# Fitting a helical minibinder to a SpoVT-AbrB domain-containing protein

A surface that mixes oily and charged side chains asks two things of a binder. It must cover the hydrocarbon, and it must leave nearby polar groups with either water or a new partner. The site on this SpoVT-AbrB domain-containing protein from Bacillaceae posed that problem: isoleucines and leucines lay among glutamates, glutamine and lysines along a helical stretch, with strands and loops alongside.

All structures and outcomes described here were predicted by computation, and none was measured in an experiment.

The target sequence: MTLLKKIDHTGRITLPKDLCGKFGLKKDDQVEITHDEQFIKIRKHQPEFVCAVTGKITDQGQTIGNAFISFEGIEQILQEQEHLKEKEKEKK

The starting binder, 64 residues long: GPRRRLSKAALRRLIPVFEENIRFYARILARRDDADPARRAAILARMRLNRTILPQLRRALRRF

In silico complex, binder last:
């Protein structure tokens, strides 16, 4: 269903509460604003953090408890397990 | 860019991975014939990394 909103004289528009809920936008969140030929695109700004596994700075990951772990970091841990299993077999 | 979130199921699968890594590293460190100090320090660092992250995974799972 299409919602109609007016833009005021300074370019302000109120985002519908239902859309804010759907995209996880809360008071004081930063948003990234981009565009293409037809649309203005708005998404939640996700800050970058240091990955606890890789030591690299990225926004491609998730905060887990009190630590930030990148998706690359998770893949490294999975590869580490496979390597350790293989080394265990070689010791026999 | 787009981001993937770890699901409850993914957290449940990852916890045993970290637990197994910690146990494997502990076994390596218990062997007397693995005496190279630089190698032992590297193994300790990897074990500590897994041990630091594991409780964070458990905490995250409890919130589901």
């Amino acid at each position: 269903m299409t919602l109609l909103k007016k833009i005021d004289h300074t370019g302000r528009i109120t985002l519908p509460k239902d859309l804010c809920g759907k995209f996880g936008l809360k008071k004081d969140d930063q948003v990234e604003i981009t565009h293409d030929e037809q649309f203005i695109k708005i998404r939640k700004h996700q800050p970058e953090f240091v990955c606890a596994v890789t030591g690299k700075i990225t926004d491609q990951g998730q905060t887990i408890g009190n630590a930030f772990i990148s998706f690359e970091g998770i893949e490294q841990i999975l590869q580490e397990q496979e390597h350790l299993k293989e080394k265990e077999k070689e010791k026999k | 860019g787009p981001r993937r979130r770890l699901s409850k199921a993914a957290l449940r699968r990852l916890i045993p991975v970290f637990e197994e890594n910690i146990r494997f590293y502990a076994r390596i460190l218990a062997r007397r014939d693995d005496a190279d100090p630089a190698r032992r320090a590297a193994i300790l660092a990897r074990m500590r990394l897994n041990r630091t992250i594991l409780p964070q995974l458990r905490r995250a799972l409890r919130r589901f």

The binder met the target with an N-terminal loop and two helices. In each trial, a script made one or more swaps in the best design so far, called the parent. Swaps always refer to the binder, and target residues are marked as such.

## The first helix against the target's helix

Trial 1 made Glu20Asp, shortening an acidic side chain in the first helix that hydrogen-bonded to target Gln81. The calculation favored it, and the variant became the parent. Asp20 kept the hydrogen bond. Nearby, binder Val17 gained contact with target Ile77, and binder Asn21 formed hydrogen bonds to the backbone of target Ile77 and Gln81, although binder Leu14 lost touch with target Ile74. Reaching the same partner with one less methylene may have let this part of the helix settle closer.

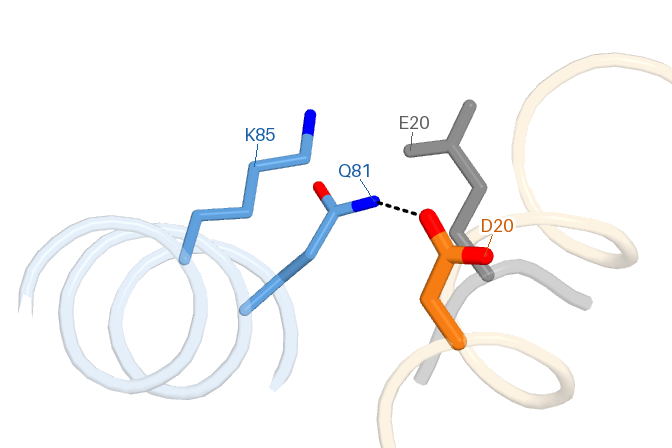
Glu20Asp beside target Gln81 and Lys85, with the old side chain in gray, the new one in orange and target residues in blue. These views use one predicted model apiece and draw its polar contacts as dashes; the text follows the consensus of the predictions, so the two can differ.

Trial 2 lengthened the next residue with Asn21Gln. Besides making those backbone hydrogen bonds, Asn21 rested against target Gln81 and Leu84. This swap was strongly disfavored, and the binder could no longer be placed with confidence. Glutamine offers the same amide, so reach was the likely problem. Backbone atoms have little freedom to move toward a partner, and an extra methylene could have put the amide out of register.

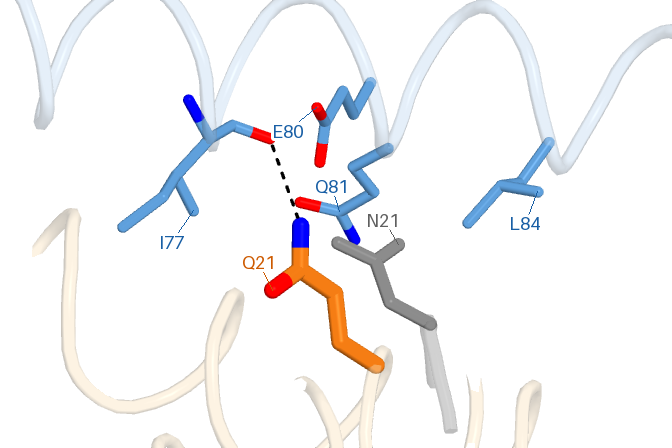
Asn21Gln among target Ile77, Glu80, Gln81 and Leu84.

In trial 3, Gly1Trp + Phe24Gln changed the N-terminal residue, which had no lasting target contact, and a first-helix ring that lay across target Leu84, Lys85 and Glu88. The calculation heavily disfavored the pair and gave no reliable arrangement of the complex. A polar amide may have been a poor cover for target Leu84, though the bulky new tryptophan could also have contributed.

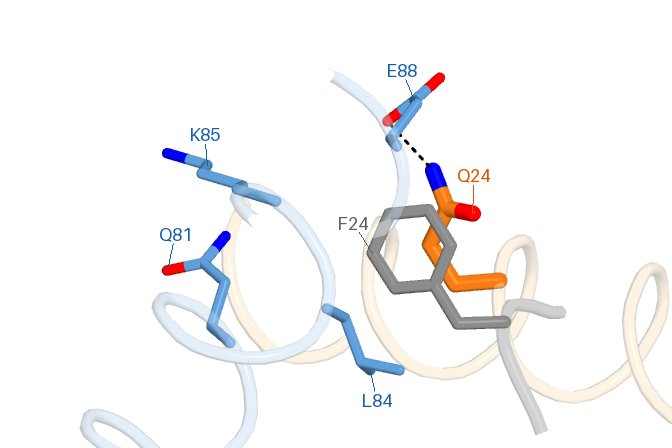
Phe24Gln with target Gln81, Leu84, Lys85 and Glu88.

Trial 4, Phe24Tyr + Arg46Lys, added a hydroxyl to that same ring and replaced the second-helix arginine that formed a salt bridge with target Glu80. It was disfavored. Both new residues kept their predecessors' partners, and binder Leu14 and Leu49 gained packing. However, binder Asn21 lost its hydrogen bond to the backbone of target Gln81, and binder Gln56 let go of target Asn66. The pair may have shifted the binder enough to strain these polar contacts, but neither swap was tested alone.

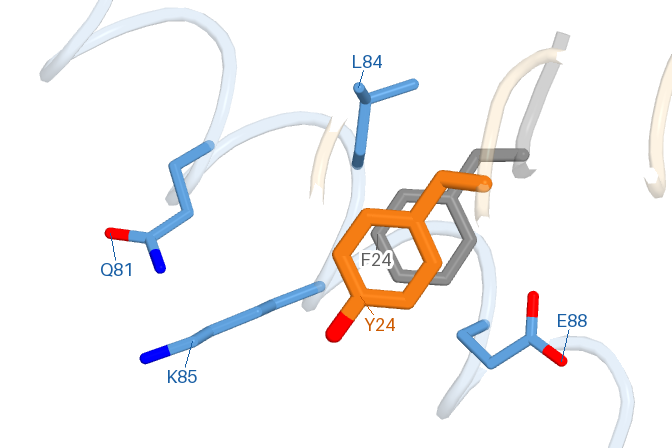
Phe24Tyr next to target Gln81, Leu84, Lys85 and Glu88.

Trial 5 combined Arg4Val + Tyr25Leu. In the N-terminal loop, Arg4 shared a backbone-to-backbone hydrogen bond with target Thr63. On the first helix, Tyr25 lay against target Glu80 and Leu84 and hydrogen-bonded to the glutamate. The variant was strongly disfavored, leaving no dependable pose to inspect. Valine retains the backbone groups of arginine, whereas leucine cannot replace a tyrosine hydroxyl, so position 25 is a plausible but unproven cause.

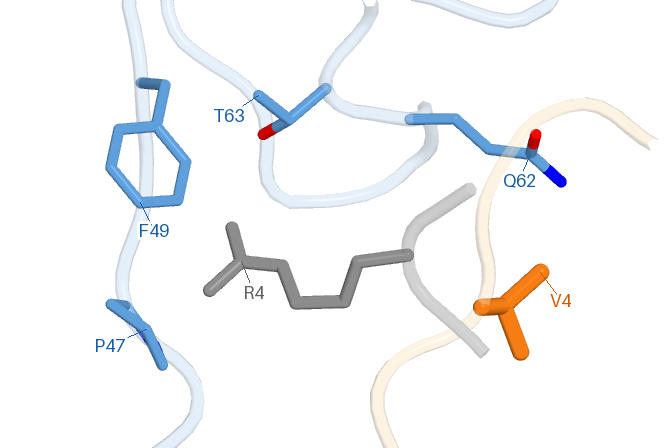
Arg4Val, laid onto the parent's pose, near target Pro47, Phe49, Gln62 and Thr63.

Phe18Asn + Asn21Arg followed in trial 6. Phe18 covered target Ile77, and Asn21, a helical turn away, bonded to the backbone of target Ile77 and Gln81. The calculation disfavored this variant by a wide margin and could not settle on a placement. Removing a hydrophobic ring and introducing a long, charged side chain could each have disturbed this patch.

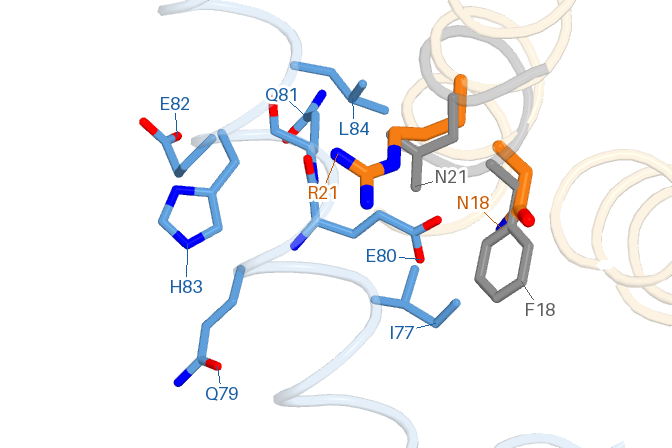
Phe18Asn + Asn21Arg, overlaid on the parent's pose, with target residues including Ile77, Glu80, Gln81 and Leu84.

Trial 7 made Gly1Asp + Val17His. Gly1 had no regular partner, while Val17 nestled against target Ile77, Leu78 and Gln81. The pair was sharply disfavored, and its position on the target was uncertain. A larger, more polar imidazole probably fitted badly in the valine's space, although an effect of changing the terminal glycine cannot be excluded.

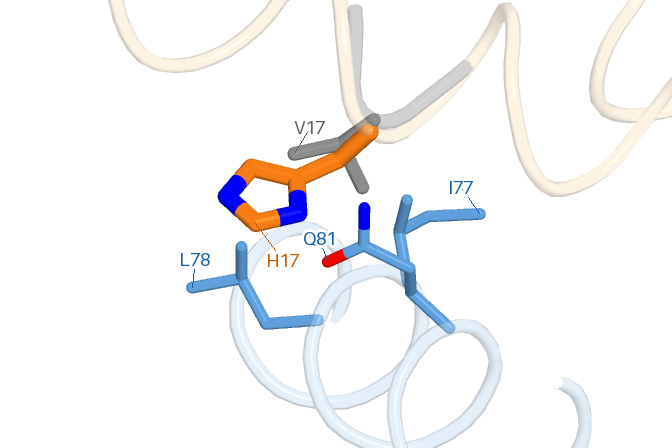
Val17His, placed on the parent's pose, beside target Ile77, Leu78 and Gln81.

## Polar positions on both helices

Trial 8 moved to the second helix with Thr52Arg, at a position that made no consistent contact with the target. The calculation was essentially indifferent, and the parent stayed. Arginine found no lasting partner either, which suggests that the added length and charge were accommodated in solvent.

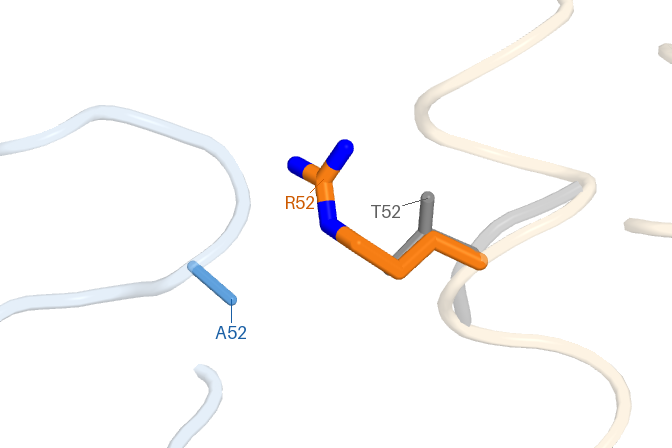
Thr52Arg shown with target Ala52.

Trial 9 made Asn21Arg by itself, replacing the small amide that bonded to the target's backbone and touched target Gln81 and Leu84. It was strongly disfavored, with no trustworthy pose. This swap was therefore enough to produce an outcome like that of trial 6, leaving the effect of Phe18Asn unknown. Both glutamine and arginine can donate hydrogen bonds, so position 21 seems to need asparagine's short reach as well.

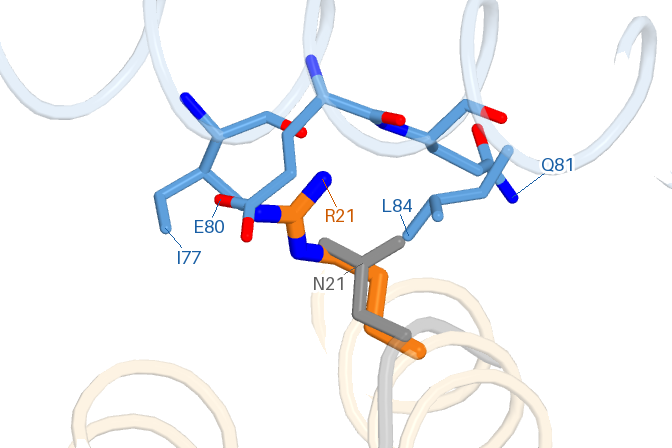
Asn21Arg, superimposed on the parent's pose, among target Ile77, Glu80, Gln81 and Leu84.

In trial 10, Arg5Thr + Asp20Asn altered a loop residue that only brushed target Gln62 and Thr63, and the aspartate that hydrogen-bonded to target Gln81. The calculation heavily disfavored the combination. Thr5 gained a backbone hydrogen bond to target Gln62, but Asn20 kept only a glancing contact with target Gln81. Binder Val17 traded its packing against target Ile77 for a backbone hydrogen bond to target Gln81, and binder Asn21 lost its bond to that glutamine's backbone. A neutral amide is a weaker acceptor than a carboxylate, which may have loosened this cluster, though the loop swap's share is unknown.

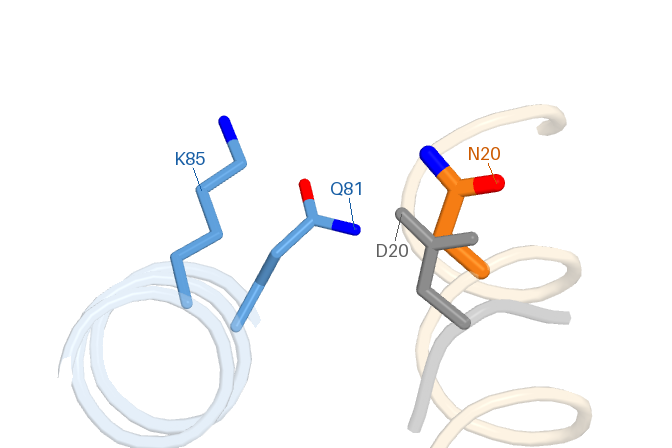
Asp20Asn beside target Gln81 and Lys85.

Trial 11 changed two second-helix amides with Asn50His + Gln56Asn. Asn50 only grazed target Ile77 and Glu80, while Gln56 leaned on target Asn66 and hydrogen-bonded to its backbone. The pair was favored, and both swaps joined Asp20 in the new parent.

His50 packed against target Ile77, and Asn56 kept the backbone bond while contacting target Gly65 and Ala67. Elsewhere, binder Leu6 gained contact with target Ile74, binder Ile53 left target Ile69, and binder Asn21 lost its bond to the backbone of target Gln81. That bond was thus apparently dispensable, and its loss alone is unlikely to explain trials 4 and 10. The histidine may have filled a gap, or the shorter amide may have drawn the target's loop closer.

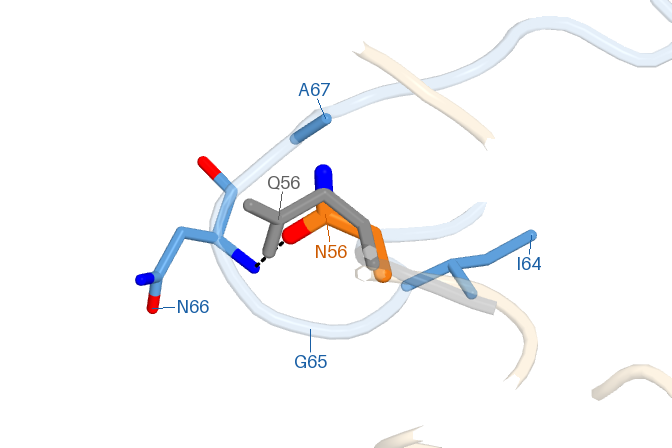
Gln56Asn alongside target Ile64, Gly65, Asn66 and Ala67.

## Hydrophobic contacts along the first helix

Trial 12 paired Phe24Ile + Ala60Gly. Phe24 spanned target Leu84, Lys85 and Glu88, and Ala60, late in the second helix, lightly touched target Ile64 and Gly65. The calculation favored this variant, so both swaps were carried forward.

Ile24 retained target Leu84 and Glu88, while Gly60 remained at the margin. Binder Leu11 took over from Leu6 against target Ile64, and binder Ile53 gained contact with target Val53. Taken with the glutamine and tyrosine variants, this suggests that position 24 suits a nonpolar side chain and needs no ring. Each of those trials included another swap, however, and here the glycine could have helped.

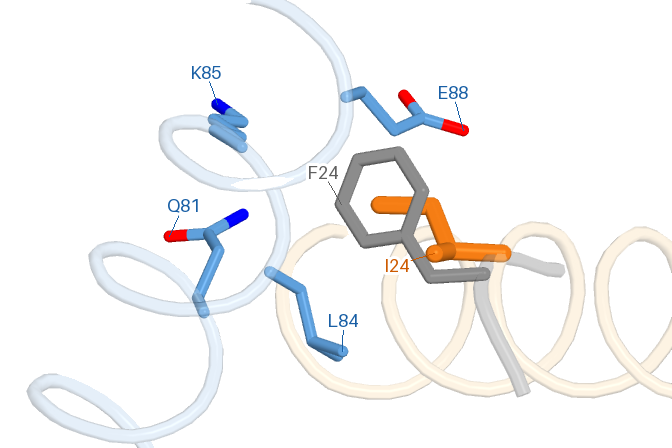
Phe24Ile with target Gln81, Leu84, Lys85 and Glu88.

Trial 13 introduced Leu14Lys + Arg63Gln. Leu14 sat against target Ile74, and Arg63, at the end of the second helix, skimmed target Gly65 and Asn66. The result was strongly disfavored, and no convincing placement emerged. Putting a charged amine against an isoleucine is the likelier explanation, since burying a charge without a partner is costly, but the two swaps were not separated.

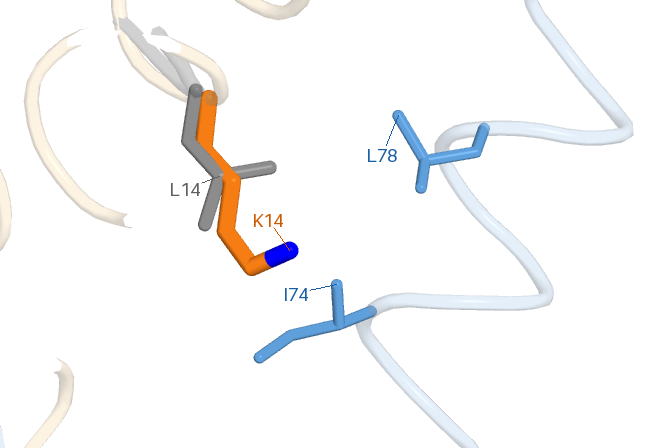
Leu14Lys, laid onto the parent's pose, near target Ile74 and Leu78.

## The rim and the charged contacts

Trial 14 made Ile28Met, at a first-helix position in faint contact with target Leu84. It was neither favored nor disfavored to any clear degree, and was not kept. Methionine made the same marginal contact, so its added flexibility apparently offered little here.

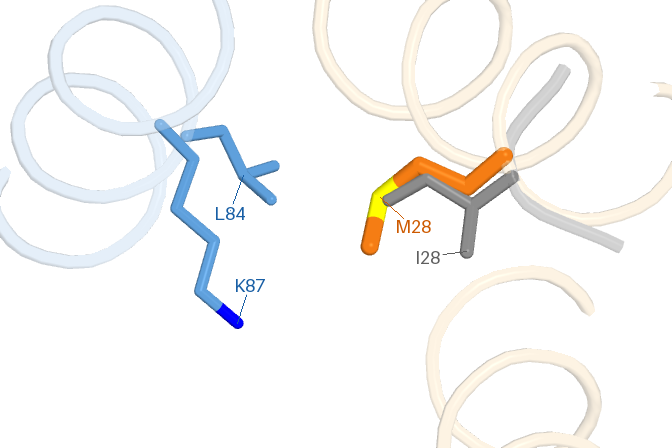
Ile28Met near target Leu84 and Lys87.

Trial 15, Ile28Met + Arg39Glu, repeated that swap near target Leu84 and reversed the charge of a second-helix arginine lying close to the positive target Lys87. The calculation rated it about level with the parent, which was retained. Met28 again only brushed the leucine, and Glu39 made no steady contact. The like-charge pairing was gone, but it may have cost little to begin with, because water screens exposed charges.

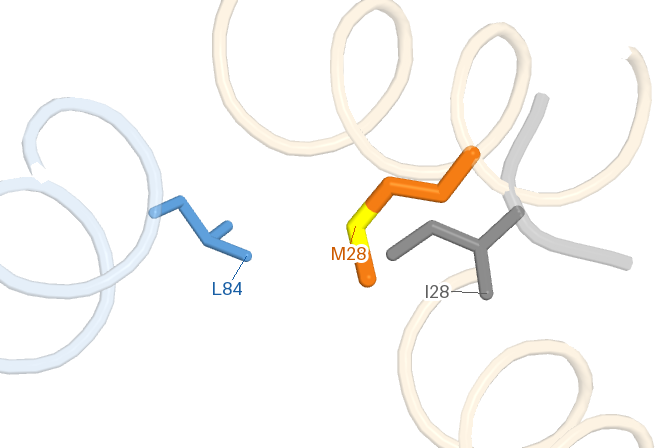
Ile28Met beside target Leu84.

In trial 16, Ile28Met + Phe64Pro combined the same rim swap with a change to the C-terminal residue, which had no stable target contact. This pair was disfavored. Met28 grazed target Leu84 and Lys87, and Pro64 found no partner. Binder Arg4, Leu11 and Leu14 lost their contacts with target Phe71, Ile64 and Ile74, respectively, while binder Leu6 gained packing on target Gln62 and Ile64. Since Ile28Met alone was neutral, the proline swap was the probable cause. Phe64 may have supported the binder's own fold and so helped position its N-terminal region.

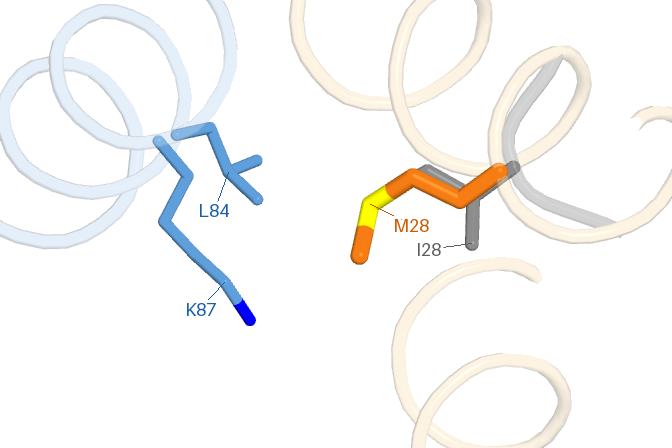
Ile28Met with target Leu84 and Lys87.

Trial 17 made Asp33Leu + Arg46Leu. Asp33, in the loop between the helices, formed a salt bridge with target Lys91, and Arg46 formed one with target Glu80. The calculation strongly disfavored the variant and produced no reliable pose. Leucine can replace neither ionic interaction, so the loss of one or both probably mattered.

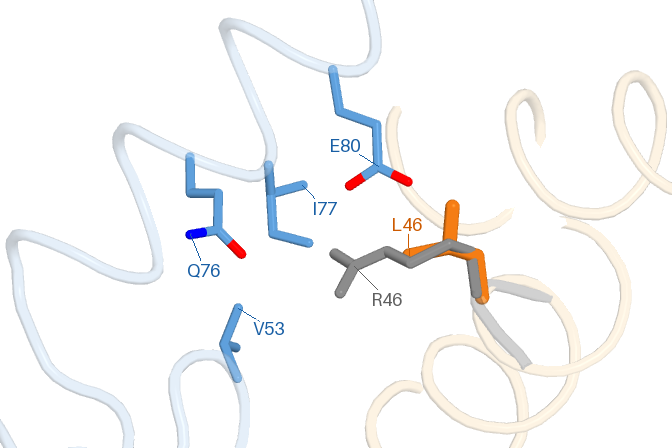
Arg46Leu, overlaid on the parent's pose, with target Val53, Gln76, Ile77 and Glu80.

## The interface as a whole

The best design came from trial 12 and carried Glu20Asp + Phe24Ile + Asn50His + Gln56Asn + Ala60Gly. The calculation strongly favored it over the start and predicted its interface with confidence.

Its sequence: GPRRRLSKAALRRLIPVFEDNIRIYARILARRDDADPARRAAILARMRLHRTILPNLRRGLRRF

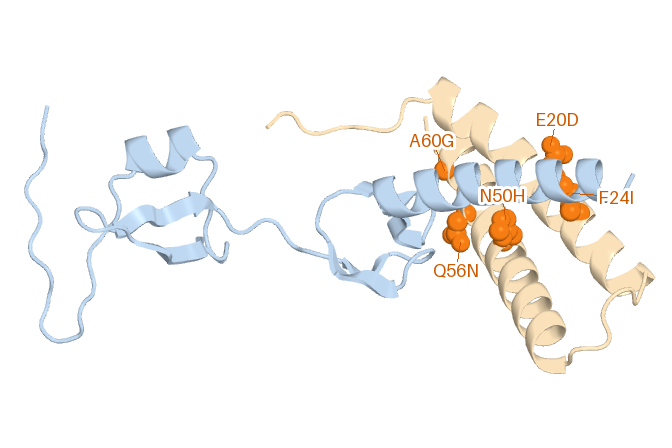
The whole final complex, with the target in pale blue, the binder in pale orange and side chains that differ from the start as orange spheres.

The predictions favor a nonpolar face on the first helix, with Leu14, Val17, Phe18 and Ile24 covering target Ile74, Leu78, Ile77 and Leu84. Variants that put polar or charged residues there were all disfavored, though each carried a second swap. Within that face, the clearest preference is for a short amide, Asn21, where both longer replacements were strongly disfavored on their own. Next to it, aspartate is preferred to glutamate at position 20, even though its hydrogen bond was not among the final design's contacts.

Around this core, the predictions favor keeping polar partners for the target's charges: Tyr25 and Arg46 for target Glu80, and Asp33 for target Lys91. On the second helix, they favor His50 against target Ile77 together with Asn56 at the backbone of target Asn66. The swaps tried at binder positions 28, 39 and 52 made little difference. The changes to avoid, by these predictions, are lengthening residue 21, making the hydrophobic face polar, stripping out the salt bridges at positions 33 and 46 together, and replacing the terminal phenylalanine with proline.